# Residue replacements in a computed binder for a glutamine amidotransferase domain-containing protein

The target is the glutamine amidotransferase domain-containing protein from Nitrososphaerota incertae sedis.

Target sequence: MQQFNSFILSGRRKNDRKINTVNSKIIKHAISEKKHLFGICYGAEILTQTLGGTIKKSSKQVKGEETVIVEKKNKICQNKIDVFESHRYEISKLGSQLHSLARSKSCKHEIVKHNDLNIFGTQFHPEMSSDGQSMIQAFLSL

Starting binder sequence: EDDESYFRILLPVILPLVEKEKKPDVVVVVSFYDDKADDDDDDDDRGHRVLSIAVVRTSGGGTVLRIVRVTDDDEIEELLELIDR

Predicted starting complex, target first:
Amino acid sequence: MQQFNSFILSGRRKNDRKINTVNSKIIKHAISEKKHLFGICYGAEILTQTLGGTIKKSSKQVKGEETVIVEKKNKICQNKIDVFESHRYEISKLGSQLHSLARSKSCKHEIVKHNDLNIFGTQFHPEMSSDGQSMIQAFLSL
Amino acid sequence: EDDESYFRILLPVILPLVEKEKKPDVVVVVSFYDDKADDDDDDDDRGHRVLSIAVVRTSGGGTVLRIVRVTDDDEIEELLELIDR
């Protein structure tokens, strides 16, 4: 049976305990087995919550194009990237296993990474922009 | 918020990238909860759709899309076993 080595998680903003539980189990599996994972929007939020962080409601809905400033050197992006945002919630506290790689004018934690593993989360939707798609490609090449 | 746009855009973006990187075993999970009945649905017991999975294979295979209901513990266990192997 072939082993799955990479996971991309995305989803809707509706809070559902069973959906959260399934995604948290996938995240814990990826961490335990040192596999790769990329959480998109909701996926980044559930990654953060699973690892002890918190999510808060944004002061206003964020939707549209945004410039993200990459503040920490990493393997999937650098400098400034232009991305698409669509969210009403945002990552608040990260917990001890995650750190922030990037910010924007609207969001303090645009990109988060597990301290030791190739496990990432973005508040934005990388699939909806050229720079975001390059990030996904870089992630997949790890 | 356009949840259908996320689903319709994400998978077509991922498939070419996986093929380019020759990464045959990627799991894409698009999770959603929809308590709205589709107006075109027959009146069966299908009330909610809560988990979608694409298993992407580049060597000798195609994309597998599987819809798993969160209220179906057997389907969830099959998913987790597939992932955990």

Every structure and every effect described here is computed, not measured: complexes are predicted, then judged at the interface between the chains.

## D25→P

The first variant replaces binder D25, at the start of strand 1, with proline, and predicted binding is unchanged. In the starting design, D25 rests against the target's Q2 and F4, and its backbone hydrogen-bonds with that of N5. P25 keeps only slight contact with the target's F4, N5 and S6, and the backbone pairing is gone. Proline has no backbone N–H, which probably accounts for that loss. Elsewhere, binder Y6 gains hydrogen bonds to the target's S10 and E127 but leaves H125, while binder D3 loses R12. These shifts may offset one another. The starting design remains the current lead.

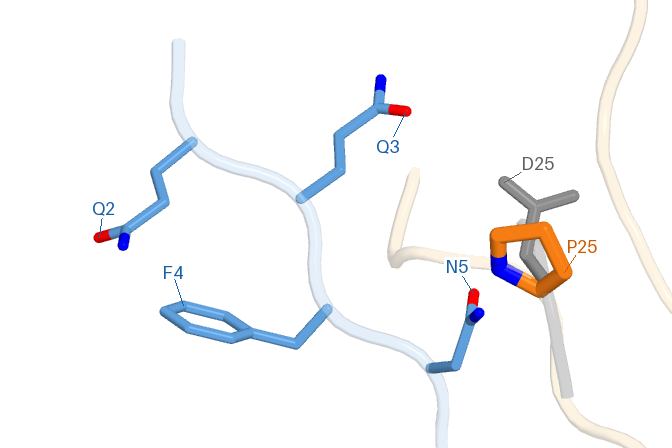
Close-up of D25→P, with the old side chain in gray, the new one in orange and target residues Q2, Q3, F4 and N5 in blue. Dashes in these pictures mark polar contacts in a single prediction; the discussion ignores those that don't recur across predictions.

## D25→E

At the same strand position, D25→E keeps the negative charge on a longer side chain. The calculation again finds essentially no difference from the current lead. E25 still touches the target's F4, but it exchanges Q2 for Q3, and the backbone hydrogen bond with N5 no longer appears. Around it, binder V30 gains contact with the target's S10, while binder K20 and L82 lose theirs with Q137 and F4. Since aspartate and glutamate carry the same charge, a similar prediction is unsurprising. The replacement is not carried forward.

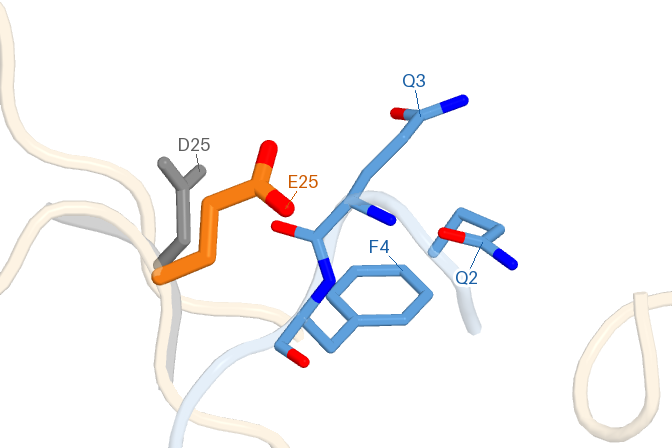
Close-up of D25→E beside target residues Q2, Q3 and F4.

## D84→L

D84 lies in the loop near the binder's C-terminus, and here it becomes leucine. This variant is predicted to stabilize the complex by a large margin. The original aspartate hydrogen-bonds to the target's H29 and lies against it. L84 gives up that hydrogen bond but keeps the contact with H29 and adds the target's F7 and I26. A likely reason is polarity: a nonpolar side chain suits F7 and I26 better than a charged one does. The gain comes despite small losses nearby, where binder L80 leaves K25 and binder I83 leaves F7. D84→L is kept, and the design that carries it becomes the current lead.

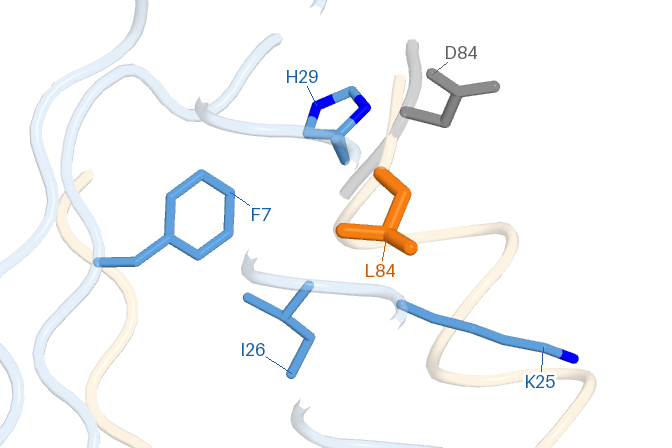
Close-up of D84→L beside target residues F7, K25, I26 and H29.

## Y6→R

Y6, in binder helix 1, is replaced by arginine, and the calculation neither favors nor disfavors the change. In the current lead, Y6 hydrogen-bonds to the target's R12 and S86 and also touches H125. R6 retains S86 and H125 but loses R12. Two arginines carry like charges, so that loss is easy to rationalize. Small gains elsewhere, including binder R49 against the target's I19, may compensate. The tyrosine stays.

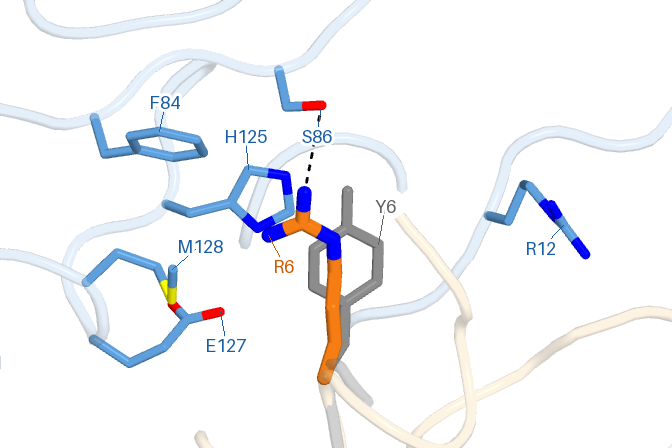
Close-up of Y6→R beside target residues R12, F84, S86, H125, E127 and M128.

## L84→Y

The next replacement returns to the C-terminal loop and turns L84 into tyrosine. It is predicted to destabilize the complex severely. L84 touches the target's F7, I26 and H29; Y84 keeps only H29, though its side chain gains a hydrogen bond to the backbone of K25. Binder I83 moves onto F7, which does not rescue the prediction. The larger, partly polar ring seems a poor substitute for leucine's compact nonpolar contacts. The salt bridge between binder E1 and the target's K63 also disappears, so the loss may not be wholly local. L84 is retained.

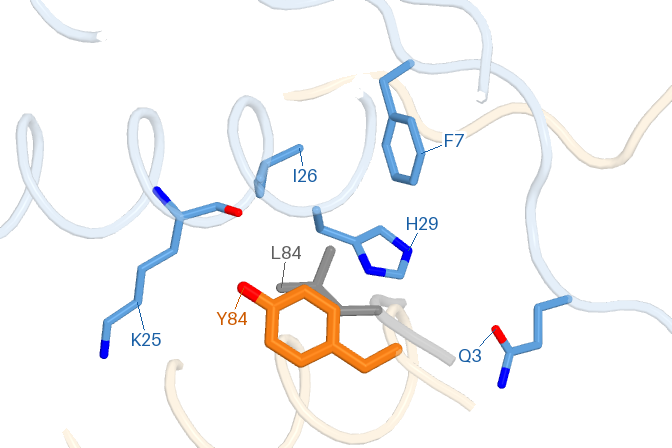
Close-up of L84→Y beside target residues Q3, F7, K25, I26 and H29.

## D25→N

Position 25 at the start of strand 1 is changed once more, this time to asparagine, and predicted binding is improved. D25 in the current lead hydrogen-bonds to the target's Q2, touches F4 and pairs through its backbone with N5. N25 keeps both F4 and the backbone pairing, while its side chain now hydrogen-bonds to the backbone of Q3. Asparagine is similar in size to aspartate but uncharged, which may suit this neutral stretch of the target. The benefit comes even though binder Y6 loses its contacts with R12. D25→N is carried forward alongside D84→L, giving a new current lead.

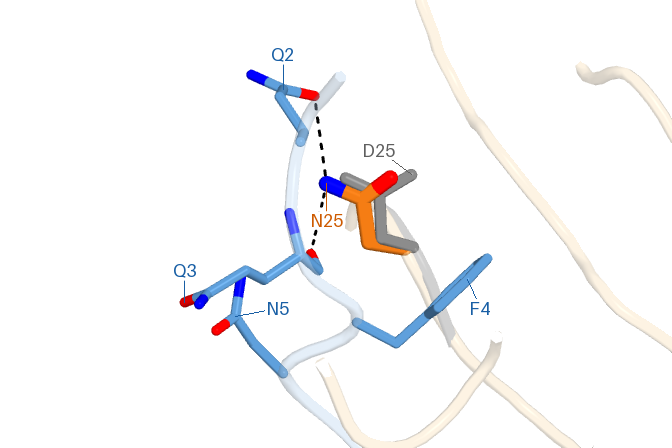
Close-up of D25→N beside target residues Q2, Q3, F4 and N5.

## R49→V

R49, in binder strand 2, becomes valine, with no meaningful change in predicted binding. The arginine forms a salt bridge with the target's D16 and lies along K18 and I19. V49 keeps the contacts with K18 and I19 but, being uncharged, cannot keep the salt bridge. A different one appears nearby, between binder D35 and the target's K14, and may make up for the loss. Binder D3 meanwhile loses contact with R12. The arginine remains in the current lead.

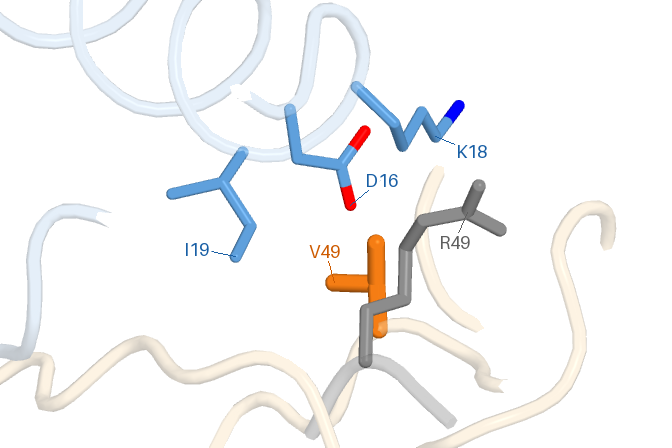
Close-up of R49→V beside target residues D16, K18 and I19.

## V30→L with Y33→K

This variant combines V30→L and Y33→K, both in binder strand 1, and the calculation rates it level with the current lead. L30 touches the target's S10 just as V30 does. Y33 contacts the target's K14, D16 and I19 and hydrogen-bonds to D16, whereas K33 contacts D16 alone and forms a salt bridge with it. Opposite charges explain the new attraction, which may balance the lost contacts with K14 and I19. Because the replacements are tested together, their separate effects cannot be told apart. Neither is adopted.

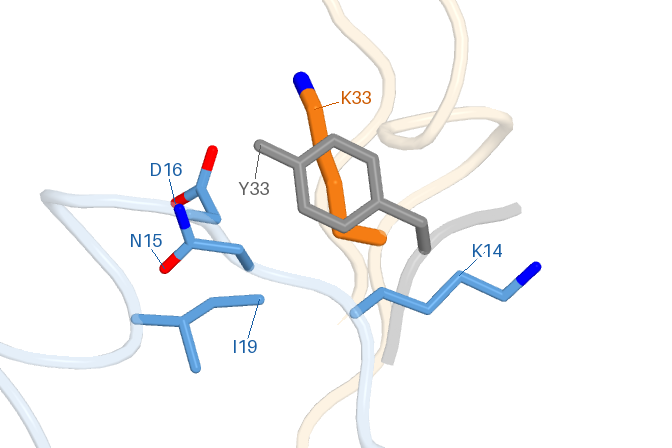
Close-up of Y33→K beside target residues K14, N15, D16 and I19.

## L84→F

L84 in the C-terminal loop is now replaced by phenylalanine, which is nonpolar but aromatic. Predicted binding is reduced, though less drastically than with tyrosine. F84 still meets the target's K25, I26 and H29, but it loses F7, which binder I83 picks up instead. Both aromatic replacements lose F7, so the size of the ring may be part of the problem, and removing the hydroxyl is not enough to match leucine. Binder R85 also loses its backbone hydrogen bond to K35. The leucine stays.

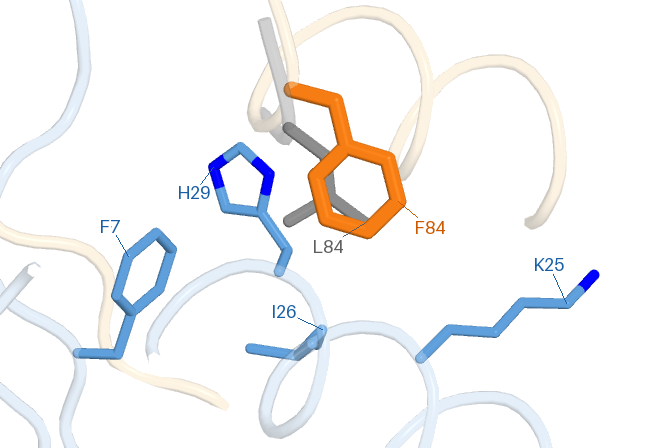
Close-up of L84→F beside target residues F7, K25, I26 and H29.

## E1→D

E1, in the loop at the binder's N-terminus, becomes aspartate, and predicted binding is unchanged. The glutamate forms a salt bridge with the target's K63; the shorter aspartate forms one with R12 instead. One positively charged partner is exchanged for another, which fits the flat result. The only other gain is a contact between binder V28 and the target's I8. The current lead keeps E1.

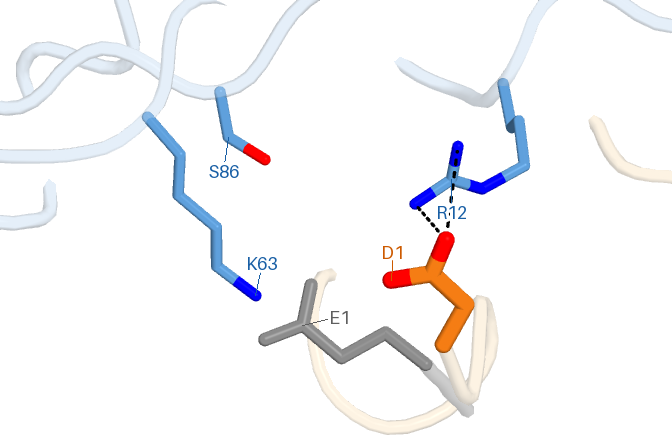
Close-up of E1→D beside target residues R12, K63 and S86.

## L10→F

In binder helix 1, L10→F is disfavored by the calculation. This happens although the new side chain touches more of the target: L10 rests against E127, while F10 reaches S10 and I40 as well. Other contacts are lost at a distance, between binder K20 and the target's Q137, binder E21 and S141, and binder R49 and K18. The bulkier ring may shift the helix slightly, but the contacts do not settle the matter. L10 is retained.

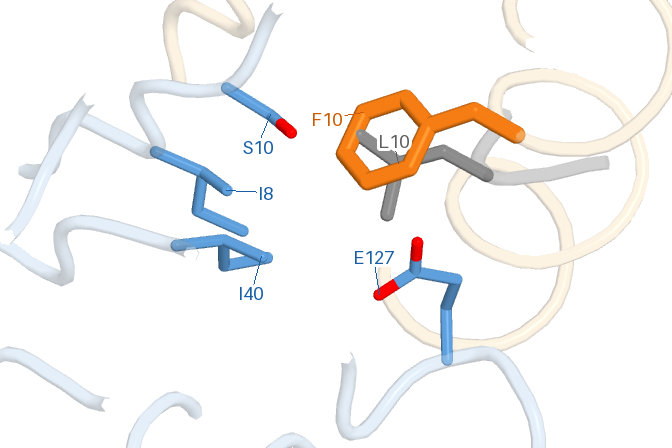
Close-up of L10→F beside target residues I8, S10, I40 and E127.

## I14→A

I14, also in binder helix 1, is cut back to alanine, and the complex is predicted to be less stable. The isoleucine sits against two nonpolar target residues, I8 and I136. A14 reaches neither and has only a faint contact with L140. Alanine is probably too small to fill the space that isoleucine occupies. Binder Y6 gains contacts with the target's F84, S86 and M128, but these do not restore the prediction. The isoleucine remains.

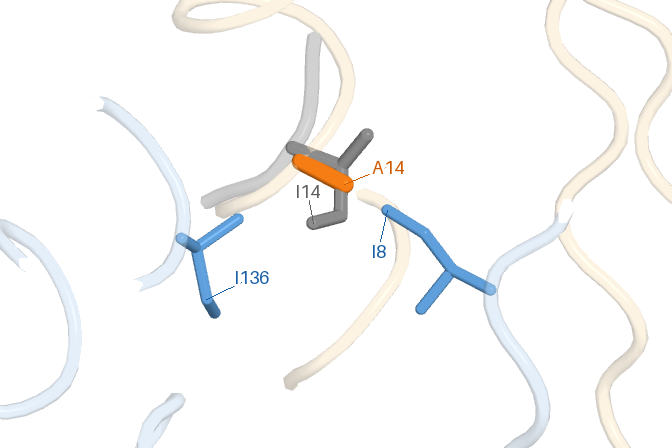
Close-up of I14→A beside target residues I8 and I136.

## L10→M

L10 is tested again, now as methionine, and predicted binding is again reduced. M10 keeps the leucine's contact with the target's E127 and adds one with S10. The only listed loss is the contact between binder V30 and that same S10. Methionine is nonpolar and close to leucine in size, so neither chemistry nor contacts clearly explain the penalty. The current lead is unchanged.

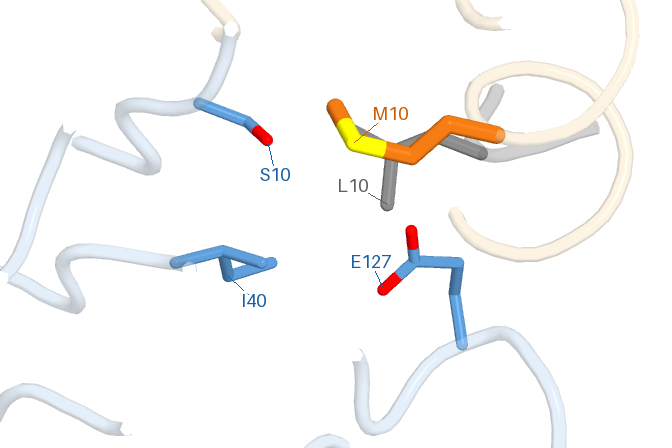
Close-up of L10→M beside target residues S10, I40 and E127.

## N25→H

N25, the asparagine adopted earlier in strand 1, is replaced by histidine, and the calculation disfavors it. N25 hydrogen-bonds to the backbone of the target's Q3, touches Q3 and F4, and pairs with N5 through its backbone. H25 loses all of this and only grazes the target's N5, S6 and L140. Neighboring V26 partly steps in, contacting F4 and pairing with S6. The larger ring apparently cannot take the smaller amide's place. Asparagine is kept.

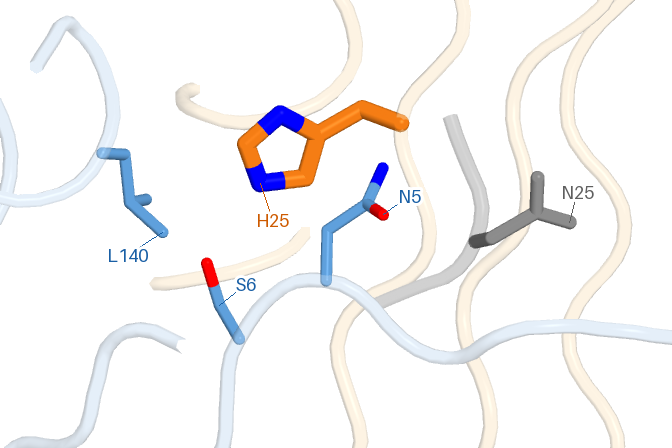
Close-up of N25→H, with the old binder laid onto the new pose, beside target residues N5, S6 and L140.

## V29→Y

V29, in the middle of binder strand 1, becomes tyrosine, and the variant is predicted to bind less well. The backbone pairing with the target's I8 and S10 survives, as does the contact with L9, and Y29 adds V22, N23 and I26. The cost appears at binder S31, which loses its backbone hydrogen bonds with S10 and R12 and its side-chain hydrogen bond to N23. Tyrosine's much greater bulk may disturb the neighboring strand. Valine stays.

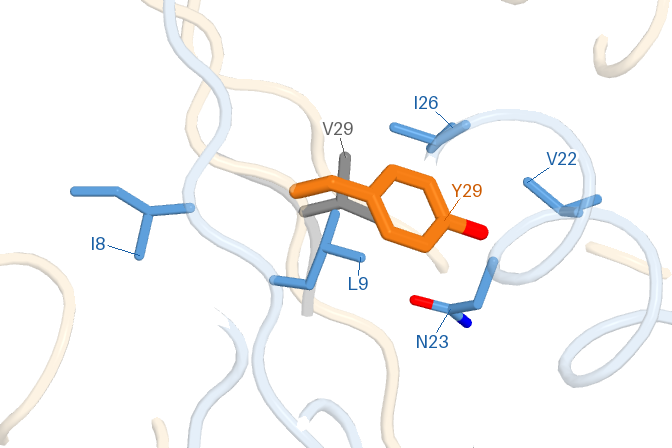
Close-up of V29→Y beside target residues I8, L9, V22, N23 and I26.

## V29→P with E77→I

Two replacements are made at once, V29→P in strand 1 and E77→I in helix 2, and together they are predicted to weaken the complex greatly. P29 loses the backbone pairing with the target's I8 and S10, keeping only marginal contact there, and binder S31 again loses its pairing with S10 and R12. E77 forms salt bridges with the target's K18 and K25, whereas I77 has no lasting contact. Proline's missing N–H and isoleucine's missing charge both fit the result, but the variant cannot show how much each contributes. Both are rejected.

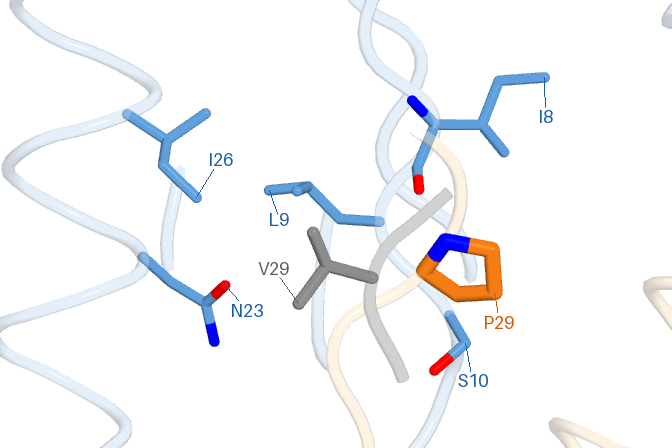
Close-up of V29→P beside target residues I8, L9, S10, N23 and I26.

## L17→V with P24→R

This variant pairs L17→V in helix 1 with P24→R in the loop before strand 1, and the calculation favors it. V17 keeps the target's Q137 and trades I136 for L140. P24 has no steady contact with the target; R24 hydrogen-bonds to the backbone of N5 and L142 and to H36, and also touches S6. A long polar side chain suits such a site, so R24 is a plausible contributor, but the two effects are not separated. The improvement outweighs the loss of binder D3's contact with R12. Both replacements join D84→L and D25→N in the new current lead.

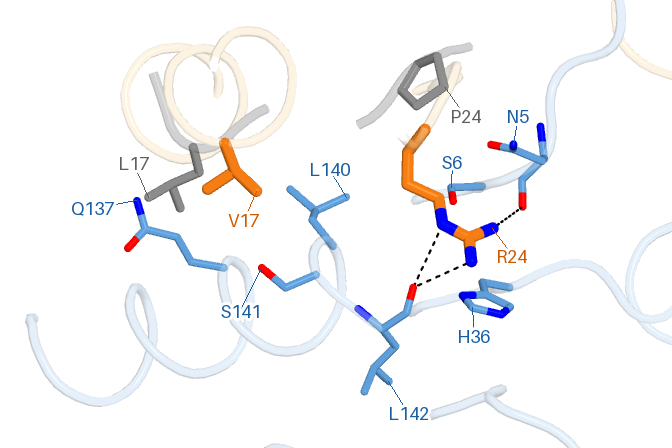
Close-up of L17→V and P24→R beside target residues N5, S6, H36, Q137, L140, S141 and L142.

## L80→V

L80, in binder helix 2, is shortened to valine, and predicted binding stays the same. L80 touches the target's V22, K25 and I26, while V80 retains only V22. Valine is smaller but equally nonpolar, and binder L84 gains contact with K25, which may cover part of the loss. Binder R85 gives up its backbone hydrogen bond to K35 without a visible penalty. The leucine is kept, and the current lead stands.

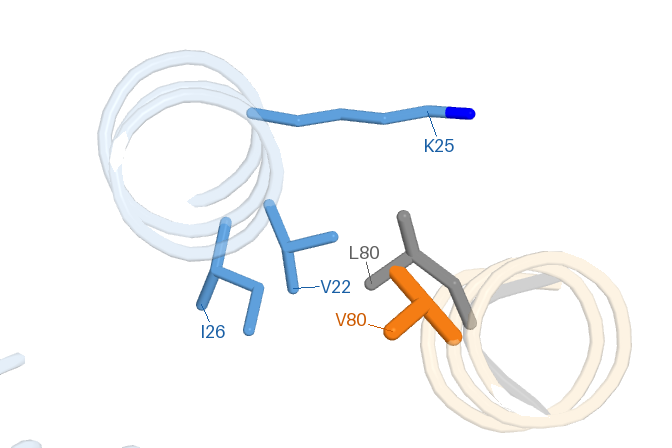
Close-up of L80→V beside target residues V22, K25 and I26.

## The best design

The best design overall carries D84→L, D25→N, L17→V and P24→R, and it is predicted to bind far better than the starting design.

Final binder sequence: EDDESYFRILLPVILPVVEKEKKRNVVVVVSFYDDKADDDDDDDDRGHRVLSIAVVRTSGGGTVLRIVRVTDDDEIEELLELILR

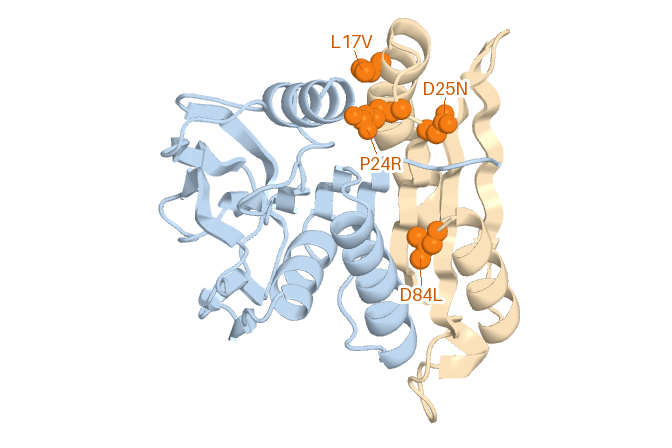
The whole final complex, with the target in pale blue, the binder in pale orange and the side chains that differ from the start shown as orange spheres.

## What this target wants from a binder

The predictions favor a binder whose strand 1 pairs with the target strand running from S6 to S10, supported by nonpolar side chains from its helices and C-terminal loop. Within that strand, position 29 favors valine. Tyrosine there is disfavored even though it adds contacts, and proline fares badly in a variant that also removes the charge at E77.

Position 84 shows the clearest preference. Leucine suits the pocket formed by the target's F7, I26 and H29, whereas aspartate, tyrosine and phenylalanine all score lower. Nonpolar character alone is therefore not enough; the shape and size of the side chain appear to matter too. In helix 1, position 14 needs more bulk than alanine to fill the space beside I8 and I136, and position 10 favors leucine over phenylalanine or methionine, for reasons the contacts leave open.

At position 25, near the target's Q3, F4 and N5, a small, neutral, hydrogen-bonding side chain is favored. Asparagine does better than aspartate, and histidine does worse than asparagine. Proline and glutamate merely equal aspartate. Next to it, an arginine at position 24 can reach H36 and the backbone of N5 and L142. It is a promising choice, but its benefit is predicted only in combination with valine at position 17.

Other positions look tolerant. Single replacements at E1, Y6, R49 and L80 leave predicted binding unchanged, as does the joint change at V30 and Y33. The charged residues around the target's D16 and K18 can still form salt bridges, but losing the one from R49 carries no predicted cost.

The main things to avoid are aromatic rings at position 84, a cavity at position 14, and bulk that disturbs strand 1. A longer list of contacts is not a reliable guide by itself: phenylalanine at position 10 and tyrosine at position 29 both gain contacts locally, and both are predicted to weaken the complex.